How does a binder grip a site built from loops that mix acidic side chains, aromatic rings and exposed backbone? Charges and polar groups need partners when water is displaced, while rings need a close fit. The target here is a cupin domain-containing protein from Achromobacter, and the binder is a nanobody. All structures and binding outcomes below are computed, not measured.

Target: MKLIQDSDEVETSMQGIAHRTIASHRDGLTGLSVWHQKIAVGMATPDHWHECSEVIVCEQGRGRVESDEGSLRFSAGMSVAIPGCVVHQIFNDGQDTLVIRGILAASPVEVFHPDGEPLPLPWIS

Starting binder: DVQLVESGGGLVQPGGSLRLSCAASESIGSLLNIAWYRQGPGEQRELVAVINIEGNTYYADSVKGRFTISRDNAKNMVYLLMSNLRPEDTAVYYCNRKKKEPWGQGTQVTVSS

Predicted starting complex, target first:
């Protein structure tokens, strides 16, 4: 087992998103990934999907998840459960940095554009 | 390692229906996400539908509302029910769990009047 420190977010080429892979297959976990992300004010993830389920834990700020299943607003202290295969986009809907922790039921995680083309991540998943 | 075998293709008229089958050769512990792809003449292979282990589904826009992917875990089978078929659905159809090599033999679907 490994102790992992959270303080190492890195700016990415994905505009407005700083990312840290907290835990993954590189730590010996084959069925689980934990991502930590900061999303700048007014910014959002791409619209995307992945086969695995995801839970987004909001640690700071306010956000919105948009999907074909509807729209959900969330803030610090809330979590959003996103079934696999659902196309979704996460927006920073607030006036401060949105800080989220993503728990994904796969490692590595393959991500796709809505049209099914692979979406290359600017981080090692 | 699980082998996947496609079957159920054939010749059908426009507006017709077919059900494709994807049979897993072994090991129920390997029941993971399954995808259907297709490749038309001279075209790149394209994603058609996905079903994950929980039964959640994804469909390409070109087939939404016409195709239905389903799974029967007791039989280690995944199905693609294709309805209201069009000539542009003509392709070799493949099922795959890795979304890459190796691919099976596939099953030919031909939609022609």
């Amino acid at each position: 087992m490994k102790l992992i420190q959270d303080s190492d977010e890195v700016e990415t080429s994905m505009q407005g998103i700083a990312h840290r892979t907290i835990a993954s297959h590189r730590d010996g976990l084959t069925g689980l990934s934990v991502w930590h992300q900061k999303i700048a004010v007014g910014m959002a993830t791409p619209d995307h999907w992945h086969e695995c389920s995801e839970v987004i834990v909001c640690e700071q700020g306010r956000g919105r998840v948009e999907s074909d299943e509807g729209s959900l607003r969330f803030s610090a202290g809330m979590s959003v459960a996103i079934p696999g295969c659902v196309v979704h986009q996460i927006f920073n809907d607030g006036q401060d940095t949105l800080v989220i922790r993503g728990i994904l039921a796969a490692s590595p995680v393959e991500v796709f554009h809505p049209d099914g083309e692979p979406l290359p991540l600017p981080w090692i998943s | 390692d699980v082998q996947l075998v496609e079957s159920g293709g054939g010749l059908v008229q426009p507006g017709g229906s077919l059900r494709l089958s994807c049979a897993a050769s072994e090991s129920i512990g390997s029941l993971l996400n399954i995808a259907w792809y297709r490749q038309g003449p001279g075209e790149q292979r394209e994603l058609v539908a996905v079903i994950n282990i929980e039964g959640n589904t994804y469909y390409a826009d070109s087939v939404k509302g016409r195709f239905t992917i389903s799974r029967d875990n007791a039989k280690n089978m995944v199905y693609l029910l294709m309805s209201n078929l069009r000539p542009e659905d003509t392709a070799v159809y493949y099922c795959n769990r890795k979304k890459k090599e190796p691919w099976g033999q596939g099953t030919q679907v031909t939609v022609s009047s």

Numbering runs sequentially along each chain, not by an antibody scheme. Each trial changes the reference, the best design so far. At the start, binder L47, V50 and Y58 lie against target W49, while binder N33, V50, N52 and K99 gather around target E51.

Trial 1. Would E54→N/K99→W be a step backward?

Result: Yes, predicted binding worsens. In the reference, binder E54 hydrogen-bonds to target S53, and K99 forms a salt bridge with target E51. Tryptophan cannot replace that charge pairing, but the variant has no reliable pose, and either change could be responsible.

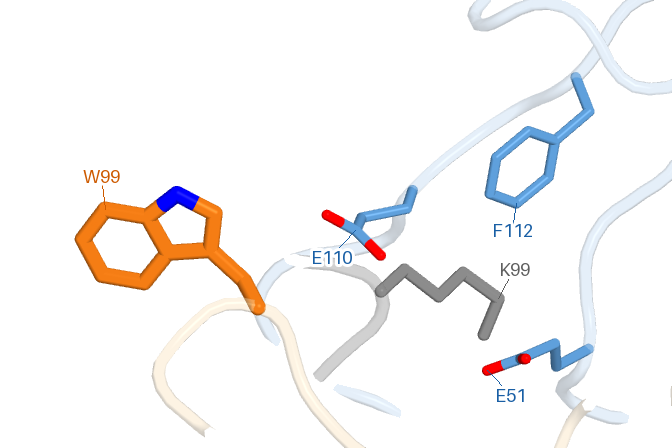
K99→W is overlaid on the earlier pose near target E51, E110 and F112, with the old side chain gray, the new one orange and target residues blue. In every panel, a dashed line is a polar contact in that particular model; the description keeps to bonds found in a majority of the models.

Trial 2. Can we order N33→D/Y58→F without worrying about losing binding?

Result: No, binding likely drops sharply, and no dependable pose emerges. Binder N33 hydrogen-bonds to target E51, so aspartate would put two acids together. Phenylalanine lacks the hydroxyl of Y58, which hydrogen-bonds to the backbone of target P114 and G116. Both are plausible costs.

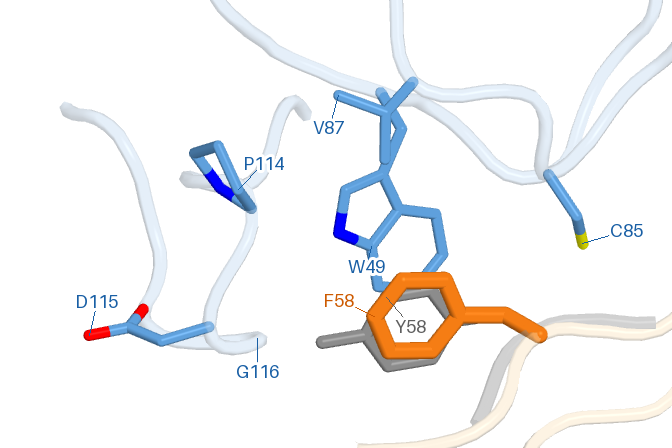
Y58→F is shown with target W49, C85, P114 and G116.

Trial 3. Is I28→T/Y58→W bad news for binding?

Result: No, it is good news in the prediction, and this becomes the reference. Binder W58, in CDR2, lies against target W49, D115 and G116 and keeps the backbone hydrogen bond to P114. Binder N56 gains contact with target C85, while N33 loses its hydrogen bond to target E51. Position 28 makes no lasting contact, so the larger ring is the likelier cause, though this pair cannot prove it.

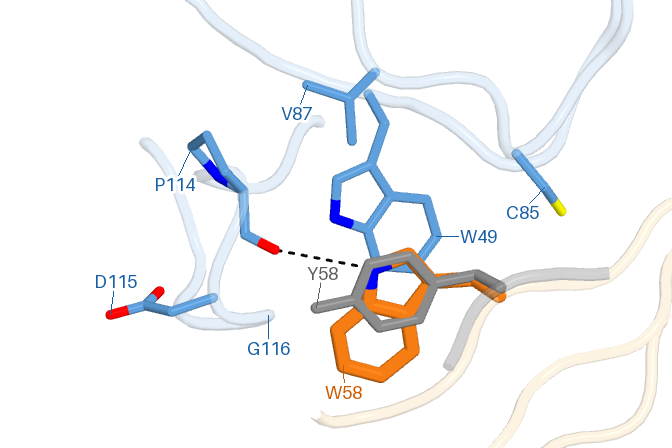
Y58→W is shown with target W49, P114, D115 and G116.

Trial 4. Should T57→A/W58→I be considered a downgrade from the reference?

Result: Yes, a large predicted downgrade, with the pose unresolved. Binder T57 only grazes target C85. Isoleucine at 58 offers neither a flat ring nor a hydrogen-bond donor in its side chain, which probably matters more.

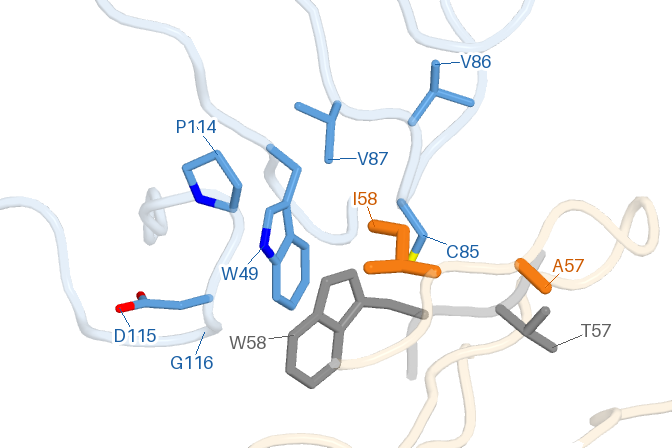
T57→A/W58→I is shown with target W49, C85 and P114.

Trial 5. Would N52→R/T57→D set the binder back?

Result: Yes, modelled binding is far worse, with no trustworthy pose. Binder N52 hydrogen-bonds to the backbone of target E51 and rests against C85. Arginine may be too long for that short reach, while D57 adds charge beside target C85.

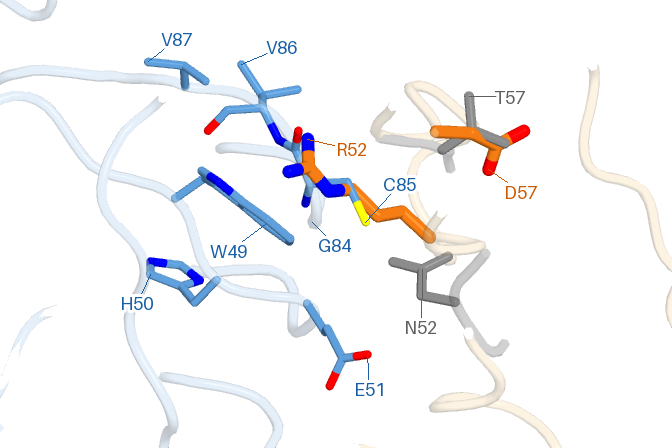
N52→R/T57→D is overlaid on the earlier pose near target E51, G84 and C85.

Trial 6. Can we order V50→K and expect to keep binding?

Result: No, predicted binding falls steeply, and the binder finds no convincing placement. Binder V50 sits against target E51, so lysine might seem a natural partner. This single change suggests that a nearby acid cannot compensate for putting a long, charged chain where a compact one fits.

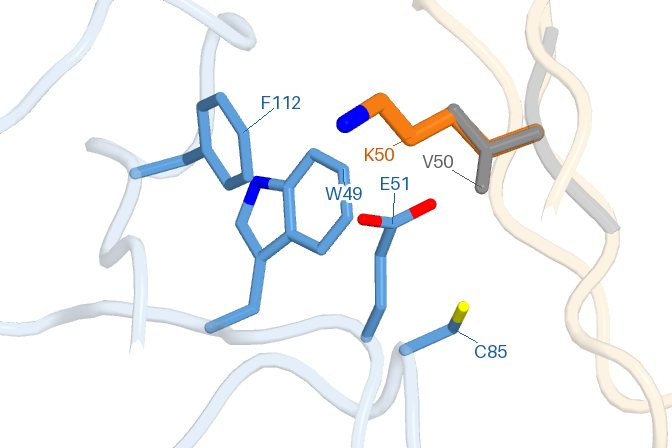
V50→K is shown with target W49, E51, C85 and F112.

Trial 7. Does N33→R/W58→F spell trouble for binding?

Result: Yes, serious trouble in the prediction, with no settled pose. Arginine could pair with target E51 but needs much more room than binder N33. Phenylalanine shrinks the ring at 58 and removes its hydrogen-bond donor. The two effects cannot be separated.

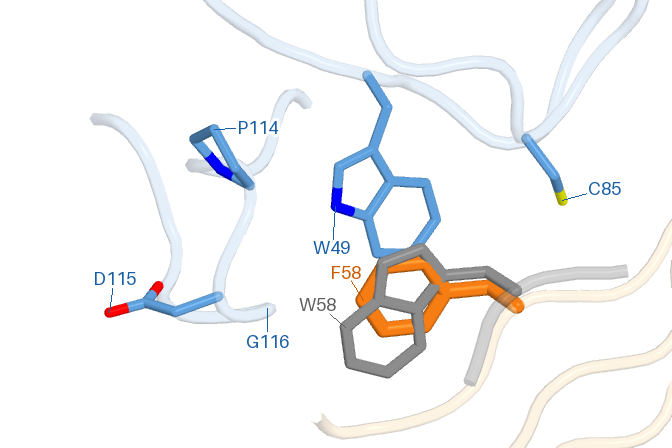
W58→F is shown with target W49, P114, D115 and G116.

Trial 8. Is V50→L/N56→Y a downgrade?

Result: Yes, a large computed downgrade, and the pose is uncertain. Both changes enlarge CDR2 side chains that already touch the target, V50 at target E51 and N56 at target C85. Crowding is a reasonable guess.

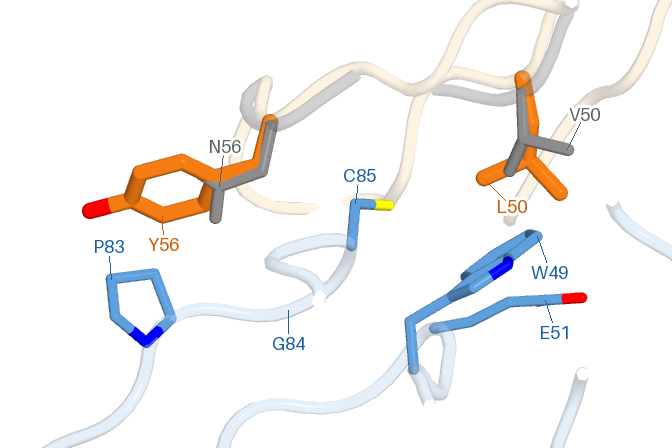
V50→L/N56→Y is shown with target W49, E51, G84 and C85.

Trial 9. Would K98→V be a step backward?

Result: No, a predicted step forward, and the new reference. Binder K98, in CDR3, has no persistent target contact, whereas V98 nestles against target E51 and F112. Neighboring K99 gives up those two residues, including its salt bridge, and pairs with target E110 instead. Valine seems to supply a compact nonpolar surface for the ring while the remaining lysine finds another acid.

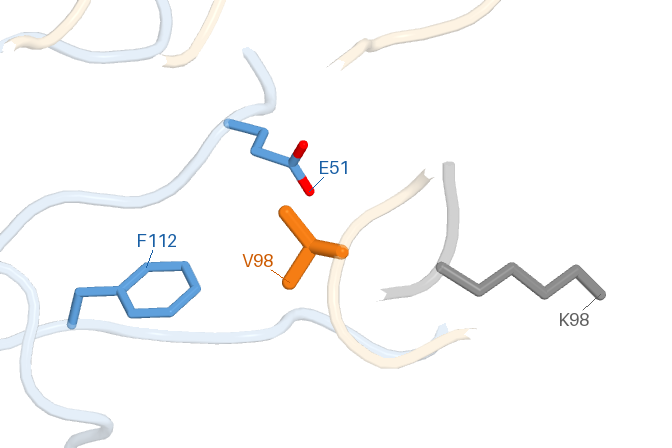
K98→V is shown with target E51 and F112.

Trial 10. Can we order W58→F/V98→I without risking binding?

Result: No, binding is expected to drop greatly. Binder F58 touches target W49, C85 and G116 but loses D115 and the hydrogen bond to P114. I98 keeps target E51 and F112 and adds E110. Elsewhere, binder N33 regains its hydrogen bond to target E51, while V50 leaves E51 and N52 leaves target C85. The lost backbone bond may contribute, but neither change is tested alone.

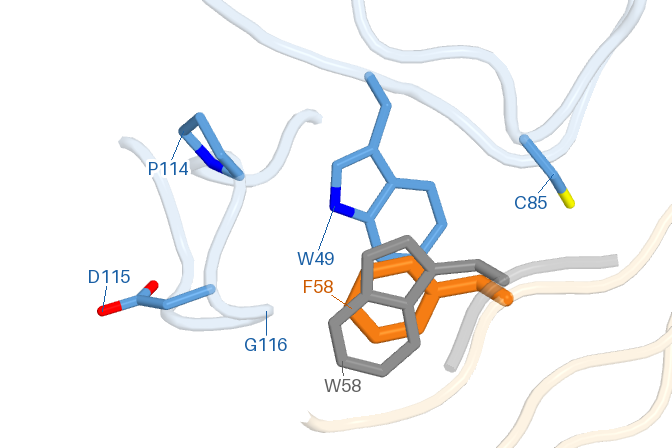
W58→F is shown with target W49, C85, P114 and G116.

Trial 11. Is V50→I/K99→E bad news?

Result: Yes, very bad news for predicted binding. Binder I50 keeps target W49 but loses E51. E99 touches target E110 and F112, replacing a salt bridge with like charges that probably repel. Binder W58 also gains target C85 and loses its bond to P114, while N52 loses C85, suggesting a wider shift.

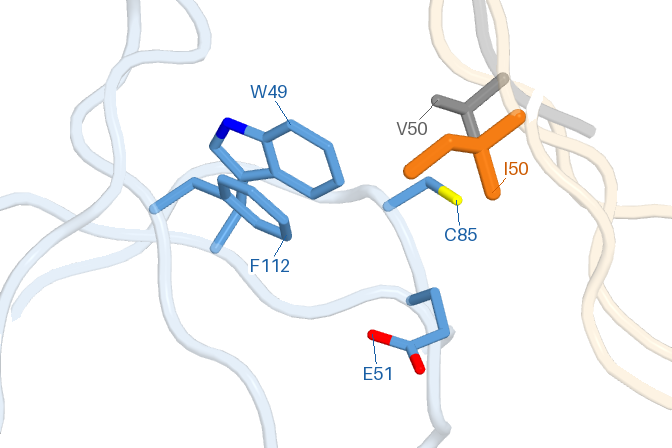
V50→I is shown with target W49, E51 and F112.

Trial 12. Should W58→Y count as a downgrade?

Result: Yes, a large one in the prediction. Binder Y58 hydrogen-bonds to the backbone of target P114, D115 and G116, and binder E54 bonds to target S53. However, the ring trades packing on target D115 for C85, and binder V50 loses target E51. This isolated reversal supports tryptophan as the useful change in trial 3. Its broad surface apparently outweighs extra hydrogen bonds, which must compete with water.

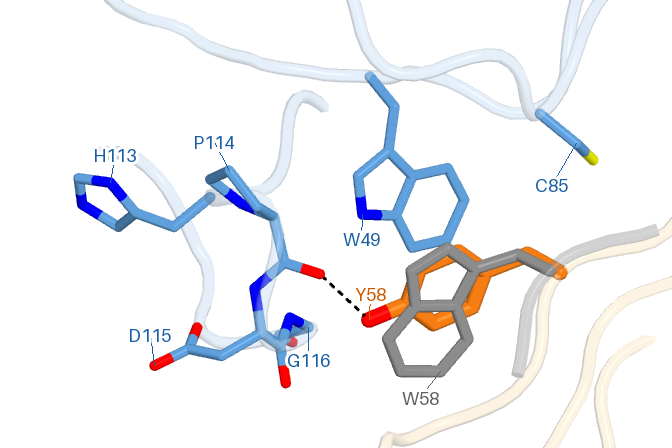
W58→Y is shown with target W49, C85, P114, D115 and G116.

Trial 13. Would V50→S/V98→F be a step back?

Result: Yes, a long step back in modelled binding, leaving no credible pose. Serine removes nonpolar surface beside target W49, and phenylalanine may overfill the space by target E51 and F112. Either could explain the loss.

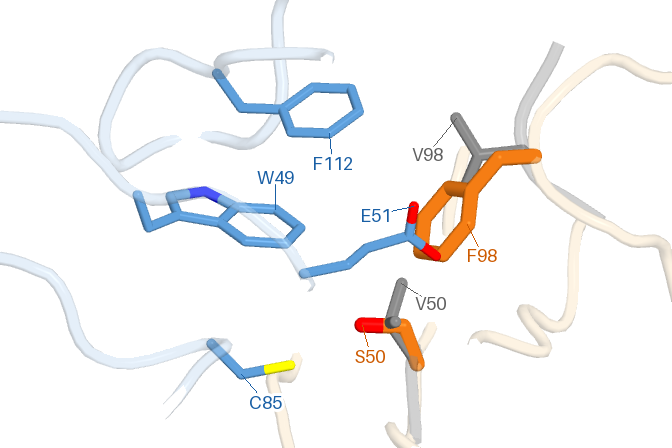
V50→S/V98→F is overlaid on the earlier pose near target W49, E51 and F112.

Trial 14. Can we safely order N52→D?

Result: No, binding likely falls a long way, and no firm pose is found. Aspartate nearly matches asparagine in size, but it swaps a hydrogen-bond donor for negative charge. That plausibly breaks the bond to the backbone of target E51 and repels its side chain.

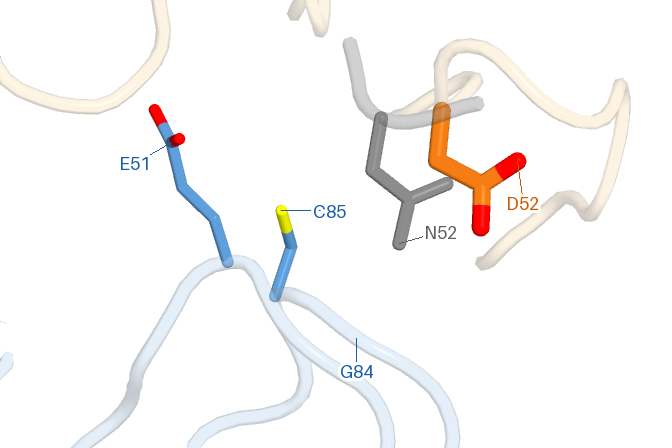
N52→D is shown with target E51, G84 and C85.

Trial 15. Is V50→F/E54→N bad news for the binder?

Result: Yes, predicted binding is much poorer, without a reliable pose. Binder E54 now only brushes target S53, so suspicion falls on the bulky ring at 50, beside target W49 and E51. However, N54 also appears in the loss in trial 1 and cannot be cleared.

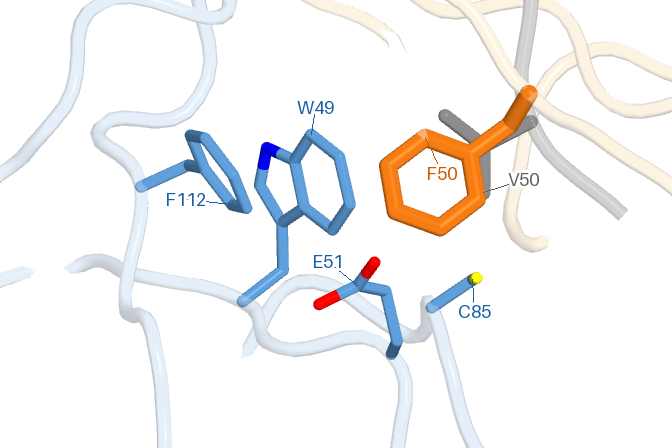
V50→F is shown with target W49, E51, C85 and F112.

Trial 16. Should G29→I/L31→G be considered a downgrade?

Result: No, a predicted upgrade, and it becomes the reference. Neither CDR1 position holds onto the target before or after, and binder V50 loses contact with target E51. The contacts do not explain the gain. Moving a flexible glycine may alter the loop's shape, but that is conjecture.

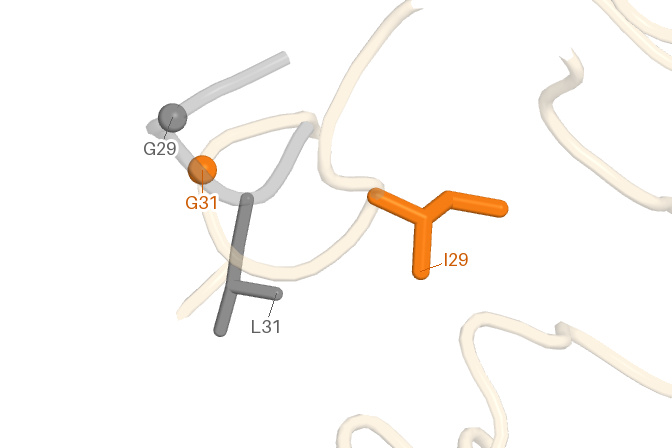
G29→I/L31→G is shown with the old binder overlaid on the new pose and no target residue close enough to draw.

Trial 17. Would N56→K/V98→I be a step backward?

Result: Yes, computed binding worsens greatly, and the placement is unclear. Binder N56 skims target P83, G84 and C85, which offer lysine no charged partner. V98 already reaches target E51, E110 and F112, so isoleucine may only add bulk. The blame cannot be divided.

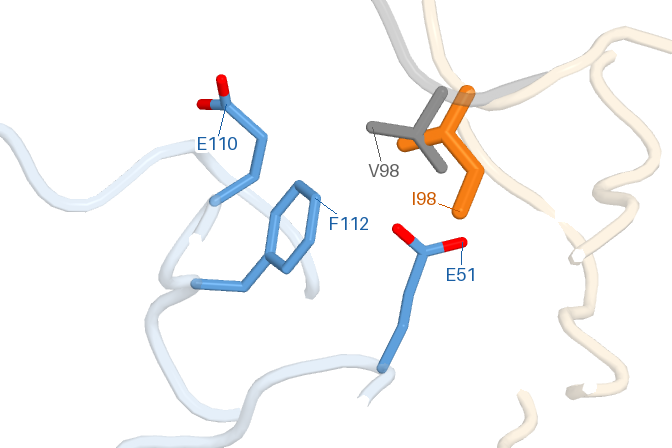
V98→I is overlaid on the earlier pose near target E51, E110 and F112.

Trial 18. Can we order N52→Y/E54→Y without losing binding?

Result: No, a heavy loss is predicted, with no secure pose. Two large rings replace binder N52, which bonds to the backbone of target E51, and E54, at the edge of target S53. Losing the short amide fits the other results at 52, although Y54 may also contribute.

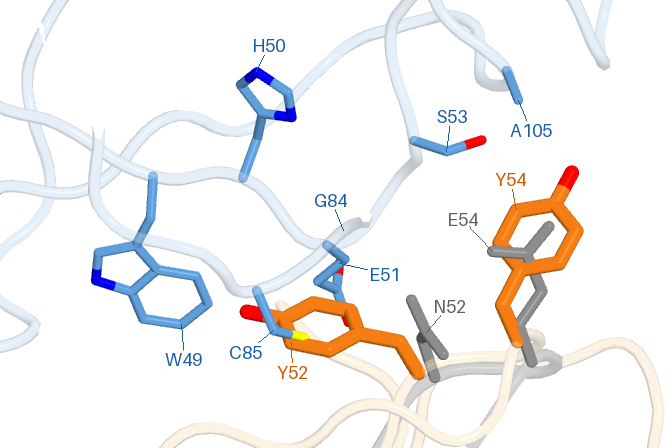
N52→Y/E54→Y is overlaid on the earlier pose near target E51, S53 and C85.

The best design comes from trial 16 and carries I28→T/G29→I/L31→G/Y58→W/K98→V. Its predicted binding is far better than that of the starting binder, and its interface is modelled with confidence.

Final binder: DVQLVESGGGLVQPGGSLRLSCAASESTISGLNIAWYRQGPGEQRELVAVINIEGNTWYADSVKGRFTISRDNAKNMVYLLMSNLRPEDTAVYYCNRVKKEPWGQGTQVTVSS

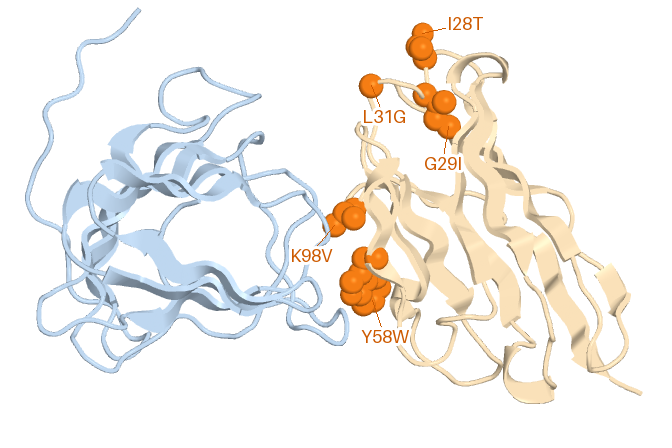
The final complex shows the target in pale blue, the binder in pale orange and side chains that differ from the start as orange spheres.

What does this target want? Around target W49, the predictions favor nonpolar contact from binder L47 and V50, plus tryptophan at 58, which also covers target D115 and G116 and bonds to the P114 backbone. Beside target E51, they favor short, neutral amides at binder 33 and 52, the latter bonding to backbone. In CDR3, they favor a compact valine at 98 against target F112 and lysine at 99 paired with target E110.

The predictions argue against smaller side chains at binder 58, replacing V50, enlarging 33, 52 or 98, and placing acids opposite target E51 or E110. The firmest evidence comes from the single changes at 50, 52, 58 and 98, while the rest depends on paired changes or modelled contacts.